# Tuning an antibody Fv against a bacterial 4a-hydroxytetrahydrobiopterin dehydratase

A tryptophan just behind the first methionine marks one edge of the binding site on this target, a bacterial 4a-hydroxytetrahydrobiopterin dehydratase. The site also takes in neighboring strands and a C-terminal helix bearing charged residues and alanines. None of the binders described here has been made or assayed, so every structure and outcome is a computed prediction.

Target sequence: MWKEEDNRLKRTFKFNDFQEAFAFMTRVAFLAESHNHHPNWSNVYNTVIIELTTHDTGNLITEKDRKLAAAIDAI

Starting Fv, heavy and light variable domains: VH: EVQLQQSGPELVKPGASVKMSCKASGYDFDIYAMHWVKQKPGQGLEWIGFILSLTDTAKYNEKFKGKATLTSDKSSSTAYMELSSLTSKDSAVYYCARSSGTGQYLEYWGQGTTLTVSS VL: DVLMTQTPLSLPVSLGDQASISCRSSQSVLDDDGDNALEWYLQKPGQSPKLLIYKASDRFSGVPDRFSGSGSGTDFTLKISRVEAEDLGVYYCFQSLQRPYTFGGGTKLEIK

Predicted complex (target, then binder):
Amino acid sequence: MWKEEDNRLKRTFKFNDFQEAFAFMTRVAFLAESHNHHPNWSNVYNTVIIELTTHDTGNLITEKDRKLAAAIDAI
Amino acid sequence: EVQLQQSGPELVKPGASVKMSCKASGYDFDIYAMHWVKQKPGQGLEWIGFILSLTDTAKYNEKFKGKATLTSDKSSSTAYMELSSLTSKDSAVYYCARSSGTGQYLEYWGQGTTLTVSS
Amino acid sequence: DVLMTQTPLSLPVSLGDQASISCRSSQSVLDDDGDNALEWYLQKPGQSPKLLIYKASDRFSGVPDRFSGSGSGTDFTLKISRVEAEDLGVYYCFQSLQRPYTFGGGTKLEIK
């Protein structure tokens, strides 16, 4: 589930290994580019942390963030 | 105010197909998944699948693949479920339910559509 | 698939009693942020289900505080501190962690 914290949507994803985590990140990258909206994210081995906010609004959660989150959840 | 209005009851013969609707209002239809749930008379609840209109993505419970087809129409804020090759086992109340914005739990439910399959 | 087992199947009570319903999942429903993807629904006679509790313990908007949820991982409890007539119906637990999402078998709360 996505948490609304510090004016951003945050979610952690864990996978069996790095290959699965990287494949997931690749799918997210294609979604982000098609939405023209990109996450702040990190990956360590099997763990991906995604943060969504809209920087040009002063770091507020907007419809762009909610749309990308919904698309990620539907992978 | 979020509202989900489902189509009326259906009485159909075995072997036919039926397409029922769920009209949504009071929120951005694109960004909330619409789930479908089956309830046979006097029995529990069974998750069928969801449709996300934003990406035209449908995901199904394996039990309902080949039986249920989920679609949506963004312009009318309406989700649809088609059930094919109907048998008496498909007689049930079918609910649409909208996901939460932060997870996949079902926050708001339609009133249900009763399907009766009889010969 | 995550199997959800509810007990009891039927729970007869007197008005004003405390009621307690158990839900056990075959796998942990903790997400990768440590939140439980576990919900409780009430279906009153002749009505659609309504959300009561999400994240195992959070009350949905408009739900009275006599309803409380607890538990983590695989073992969950819904408590009703003082049963009212409007609380009668069938209670379902639901896991929303992984597809296919699954309901418990239900617990019918009824008057003795």

Numbering runs sequentially along each chain, with no antibody scheme, and binder residues are labeled heavy or light. In the starting model, CDR-H1 and CDR-H2 face the target helix, CDR-H3 meets target M1 and W2, and CDR-L1 reaches target M1, K3 and the strand from R11 to K14. Each variant is compared with the current lead, initially this Fv.

## Heavy L52I

Heavy L52, in CDR-H2, rests against target A70 in the helix. Replacing it with isoleucine is predicted to impair binding severely. The variant cannot be placed on the target with confidence, so its contacts are unknown. Isoleucine matches leucine in size but branches nearer the backbone, which may fit poorly here.

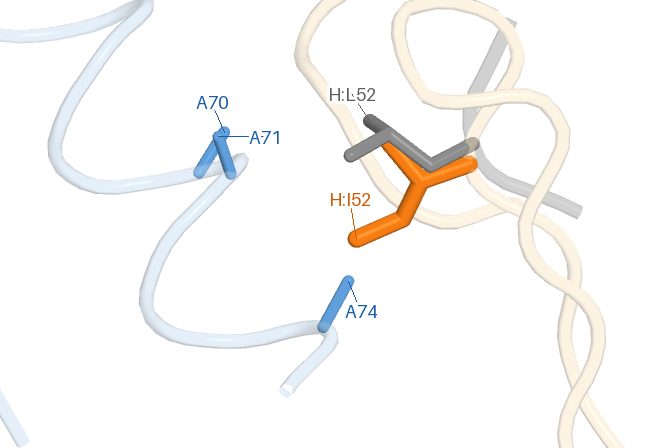
Heavy L52I with target A70, A71 and A74; the old side chain is gray, the new one orange and the target residues blue. Dashes in these pictures mark polar contacts in a single prediction; the text counts only contacts that most of the models share.

## Heavy T57S

Further along CDR-H2, heavy T57 lies against target A74. With serine in its place, the Fv is predicted to bind worse, and no reliable binding arrangement emerges. Serine keeps the hydroxyl but lacks the methyl group, suggesting that this small nonpolar contribution matters beside the alanine.

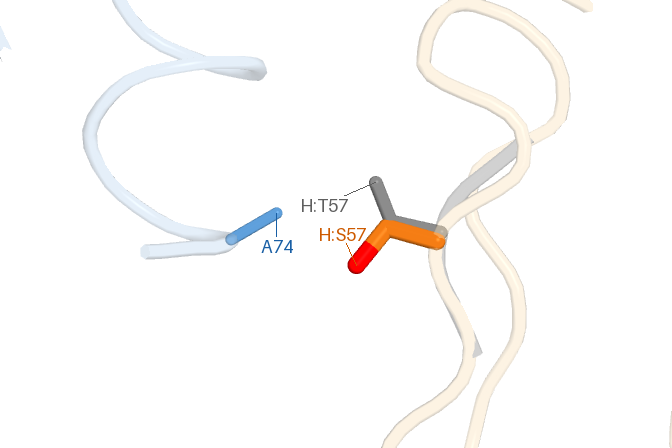
Heavy T57S beside target A74.

## Heavy T102F

Heavy T102, in CDR-H3, leans on target W2 and shares a backbone-to-backbone hydrogen bond with it. Phenylalanine leaves predicted binding about the same, and threonine stays. Both interactions survive. A bond between backbones needs no particular side chain, which may explain the tolerance.

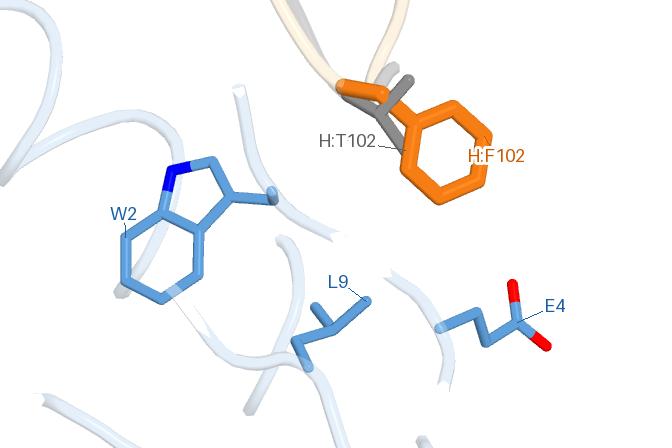
Heavy T102F with target W2, E4 and L9.

## Heavy G103L

The next residue, heavy G103, only grazes target M1. The predicted result of introducing leucine is far worse binding, with no trustworthy model of the complex. Glycine may be needed because space is tight, or because the loop adopts backbone angles that other residues find costly.

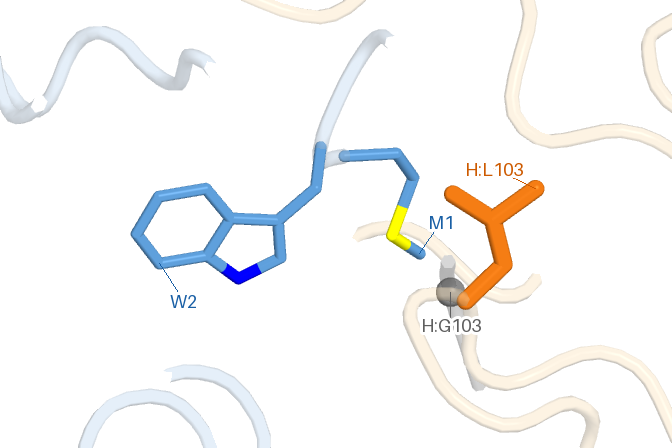
Heavy G103L near target M1 and W2.

## Light D35Q

Light D35, in CDR-L1, forms a salt bridge with target K3. The replacement with glutamine is predicted to improve binding, and this variant becomes the current lead.

Light Q35 gives up the salt bridge but lies against target K3 and hydrogen-bonds to the backbone of target M1. Its longer side chain can donate hydrogen bonds, as a charged aspartate cannot. An exposed salt bridge competes with water, so the new pair of contacts is plausibly worth more.

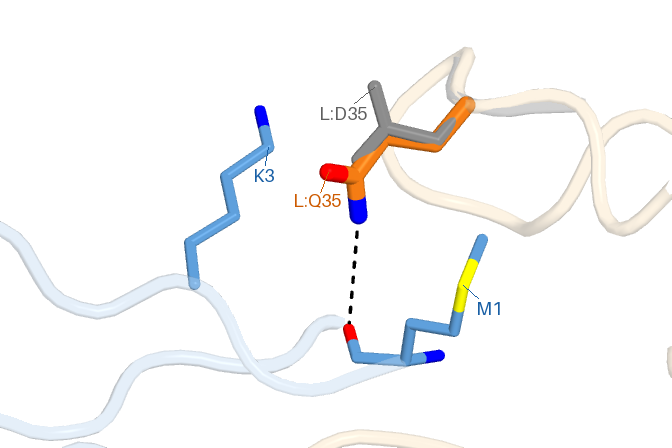
Light D35Q with target M1 and K3.

## Heavy L54I

Heavy L54, in CDR-H2, sits against target K67. Isoleucine makes no appreciable difference to predicted binding and is not adopted. It reaches target H35 as well as K67, but heavy L52 loses a contact with target A74 that it makes in the current lead. The gain and loss may offset each other.

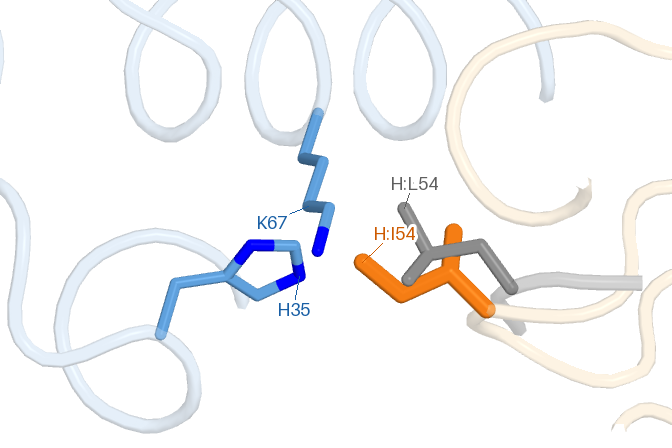
Heavy L54I beside target H35 and K67.

## Heavy D28S

In CDR-H1, heavy D28 lies close to target E63, which is also negative. The serine variant is predicted to bind about as well as the current lead, so aspartate remains. Serine removes the like-charge pairing and only brushes target E63, while heavy I31 loses contact with target R66. Any relief of repulsion seems too small to yield a net benefit.

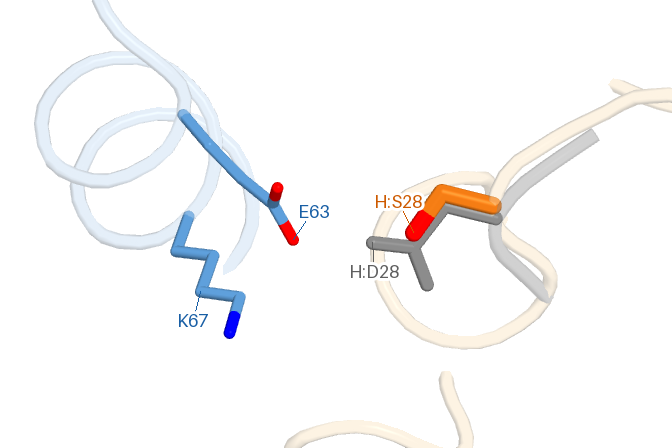
Heavy D28S with target E63 and K67.

## Light Q35G

Light Q35 bonds to the target M1 backbone and rests on target K3. Cutting it back to glycine is predicted to impair binding. Only a faint contact with target M1 remains, and heavy Y105 also loses its contact with that methionine. Together with the aspartate comparison, this suggests that glutamine helps through its own interactions, beyond simply removing a charge.

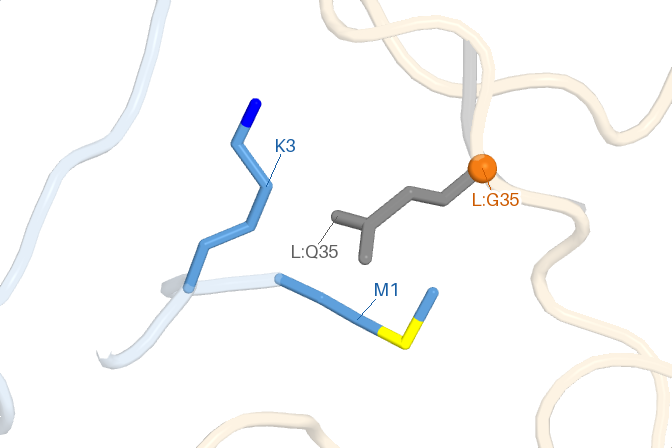
Light Q35G near target M1 and K3.

## Heavy G103F

Here phenylalanine replaces heavy G103, the glycine that skims target M1. The Fv is predicted to bind far worse, and its position on the target is uncertain. Aliphatic and aromatic side chains thus fare alike, consistent with a need for little bulk or for glycine's flexibility. The results do not distinguish these explanations.

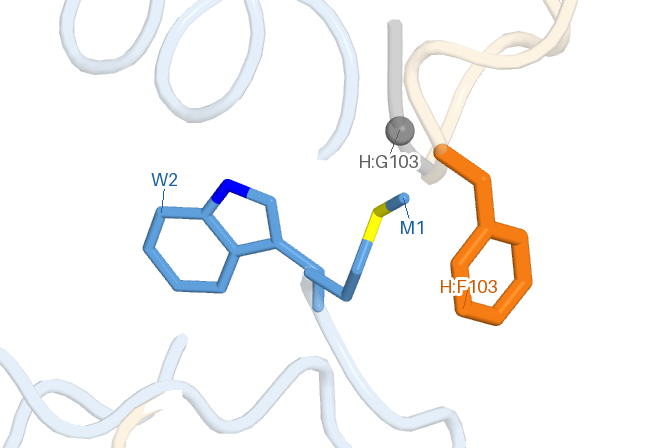
Heavy G103F near target M1 and W2.

## Heavy L52F

In the current lead, heavy L52 covers target A70 and A74. Phenylalanine at this position is predicted to impair binding.

The ring adds target A71 to those contacts, but others disappear: heavy I31 with target R66, heavy T102 with target W2, and light D32 with target F13. The larger group may shift the whole Fv. Since isoleucine also fares worse, the position appears to select for leucine's shape as well as its hydrophobicity.

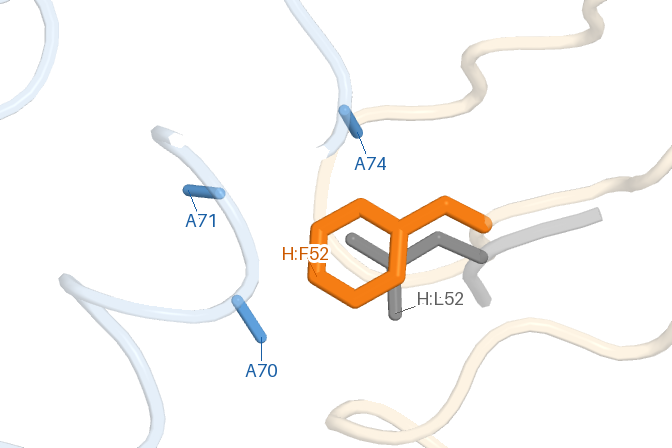
Heavy L52F with target A70, A71 and A74.

## Heavy A33I

Heavy A33, in CDR-H1, has no consistent contact with the target. With isoleucine here the Fv is predicted to bind better, and the replacement joins light D35Q in the current lead.

Heavy I33 makes only light contact with target A70, D73 and A74, while heavy L52 now also reaches target A71. The added bulk probably fills space beside the helix and may settle the neighboring leucine against it.

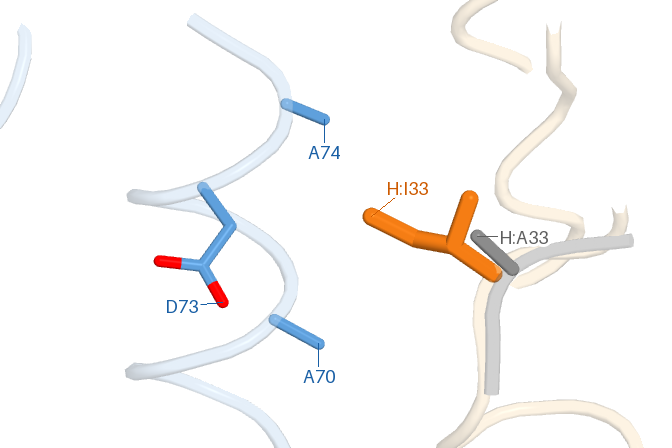
Heavy A33I facing target A70, D73 and A74.

## Heavy L54V

Valine shortens heavy L54, which lies against target K67. Predicted binding is essentially unchanged, and leucine is retained. The valine loses that contact and just reaches target H35. As isoleucine is also tolerated, precise packing here seems to matter little.

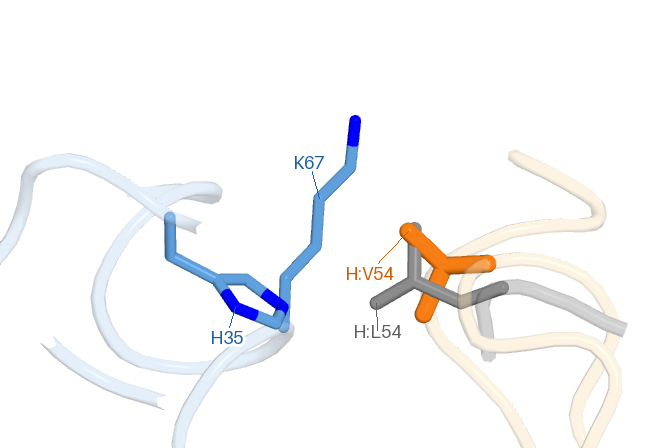
Heavy L54V beside target H35 and K67.

## Light R99S

Light R99, in CDR-L3, hydrogen-bonds to the backbone of I75, the target's C-terminal residue. Substituting serine is predicted to impair binding.

Serine makes no lasting target contact. Heavy I31 also loses target E63 and R66, and heavy L52 loses target A71, although heavy T55 gains contact with A71. Arginine's long reach may anchor the end of the helix and so steady the heavy-chain contacts along it.

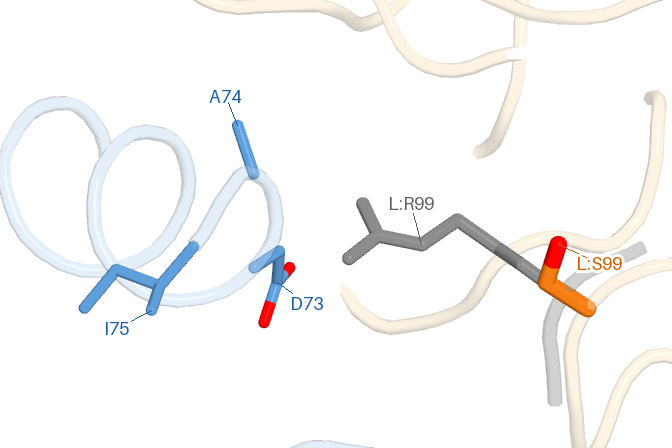
Light R99S with target D73, A74 and I75.

## Heavy I31E

Heavy I31, in CDR-H1, presses against target E63, R66 and K67, a charged patch on the helix. Glutamate is predicted to improve binding and is carried into the current lead.

Heavy E31 keeps the contacts with target E63 and K67 and forms a salt bridge with target R66. Heavy D28, no longer close to target E63, now makes its own salt bridge with target K67. Glutamate likely suits the patch because its methylene groups preserve packing while its carboxylate complements the arginine.

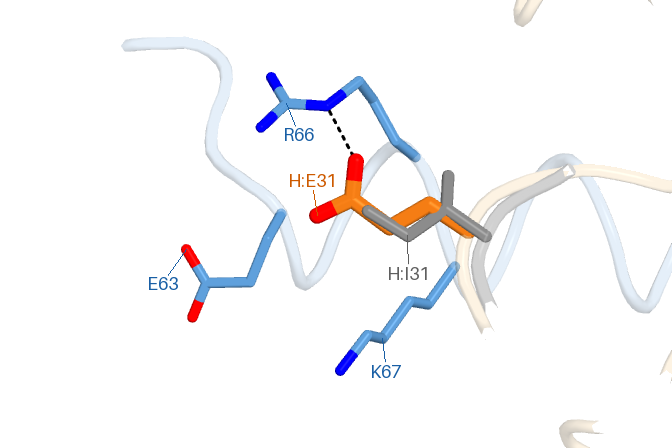
Heavy I31E with target E63, R66 and K67.

## Heavy L54I in a new background

In a lead that now carries heavy A33I + I31E, heavy L54 touches both target H35 and K67. Changing it to isoleucine again leaves predicted binding about level, so leucine stays. Both contacts persist, though heavy T57 loses its contact with target A74. The tolerance at this position appears to hold across backgrounds.

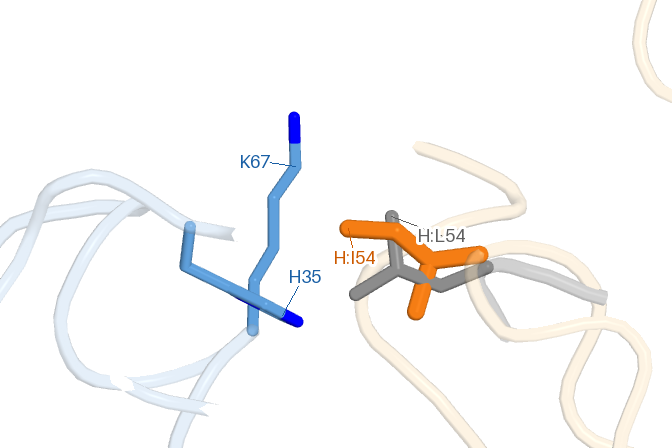
Heavy L54I with target H35 and K67.

## Heavy F50Y

Heavy F50, in CDR-H2, sets its ring against target A74. The tyrosine variant is predicted to bind worse. It keeps that contact and adds a hydrogen bond to the backbone of target D73, so the contacts alone do not explain the result. Stripping water from the hydroxyl may cost more than the bond returns.

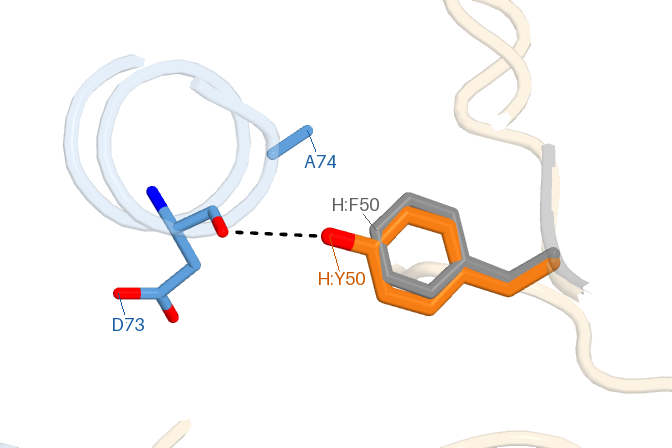
Heavy F50Y beside target D73 and A74.

## The resulting design

The best design combines light D35Q + heavy A33I + heavy I31E. It is predicted to bind far better than the starting Fv, and its interface is modelled with confidence.

Final sequence: VH: EVQLQQSGPELVKPGASVKMSCKASGYDFDEYIMHWVKQKPGQGLEWIGFILSLTDTAKYNEKFKGKATLTSDKSSSTAYMELSSLTSKDSAVYYCARSSGTGQYLEYWGQGTTLTVSS VL: DVLMTQTPLSLPVSLGDQASISCRSSQSVLDDDGQNALEWYLQKPGQSPKLLIYKASDRFSGVPDRFSGSGSGTDFTLKISRVEAEDLGVYYCFQSLQRPYTFGGGTKLEIK

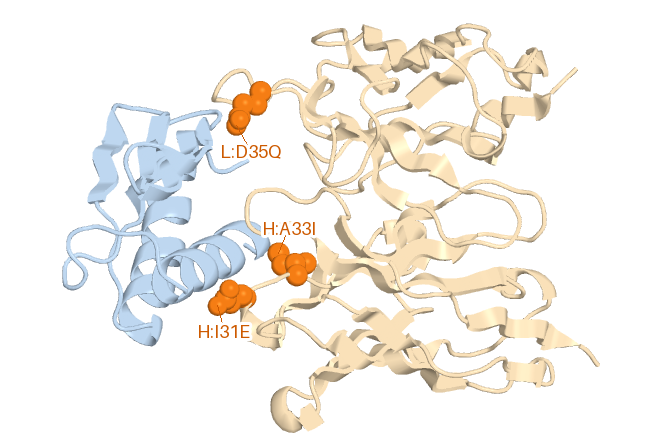
The whole final complex, with the target pale blue, the binder pale orange and the side chains that differ from the start as orange spheres.

## What this target wants from a binder

Along the helix, the predictions favor closely fitted nonpolar groups over target A70, A71 and A74: phenylalanine at heavy 50, leucine at heavy 52, threonine with its methyl at heavy 57, and isoleucine alongside at heavy 33. Target R66 and K67 are matched by acidic side chains at heavy 31 and 28, although only the former shows a predicted benefit when tested directly. At the helix end, arginine at light 99 is favored for reaching the target I75 backbone.

Around the N-terminus, the predictions favor glutamine at light 35, spanning target M1 and K3, and glycine at heavy 103. Heavy 102 keeps its backbone bond to target W2 with either threonine or phenylalanine. Heavy Y105 and light D31 and K55 also contact target M1, while light D32 and D33 bond to the strand at target K14 and T12, but these positions remain untested.

Heavy 54 accepts leucine, isoleucine or valine with little predicted change. The replacements to avoid, on these predictions, are bulky residues at heavy 103, isoleucine or phenylalanine at heavy 52, tyrosine at heavy 50, and truncations at heavy 57, light 35 and light 99.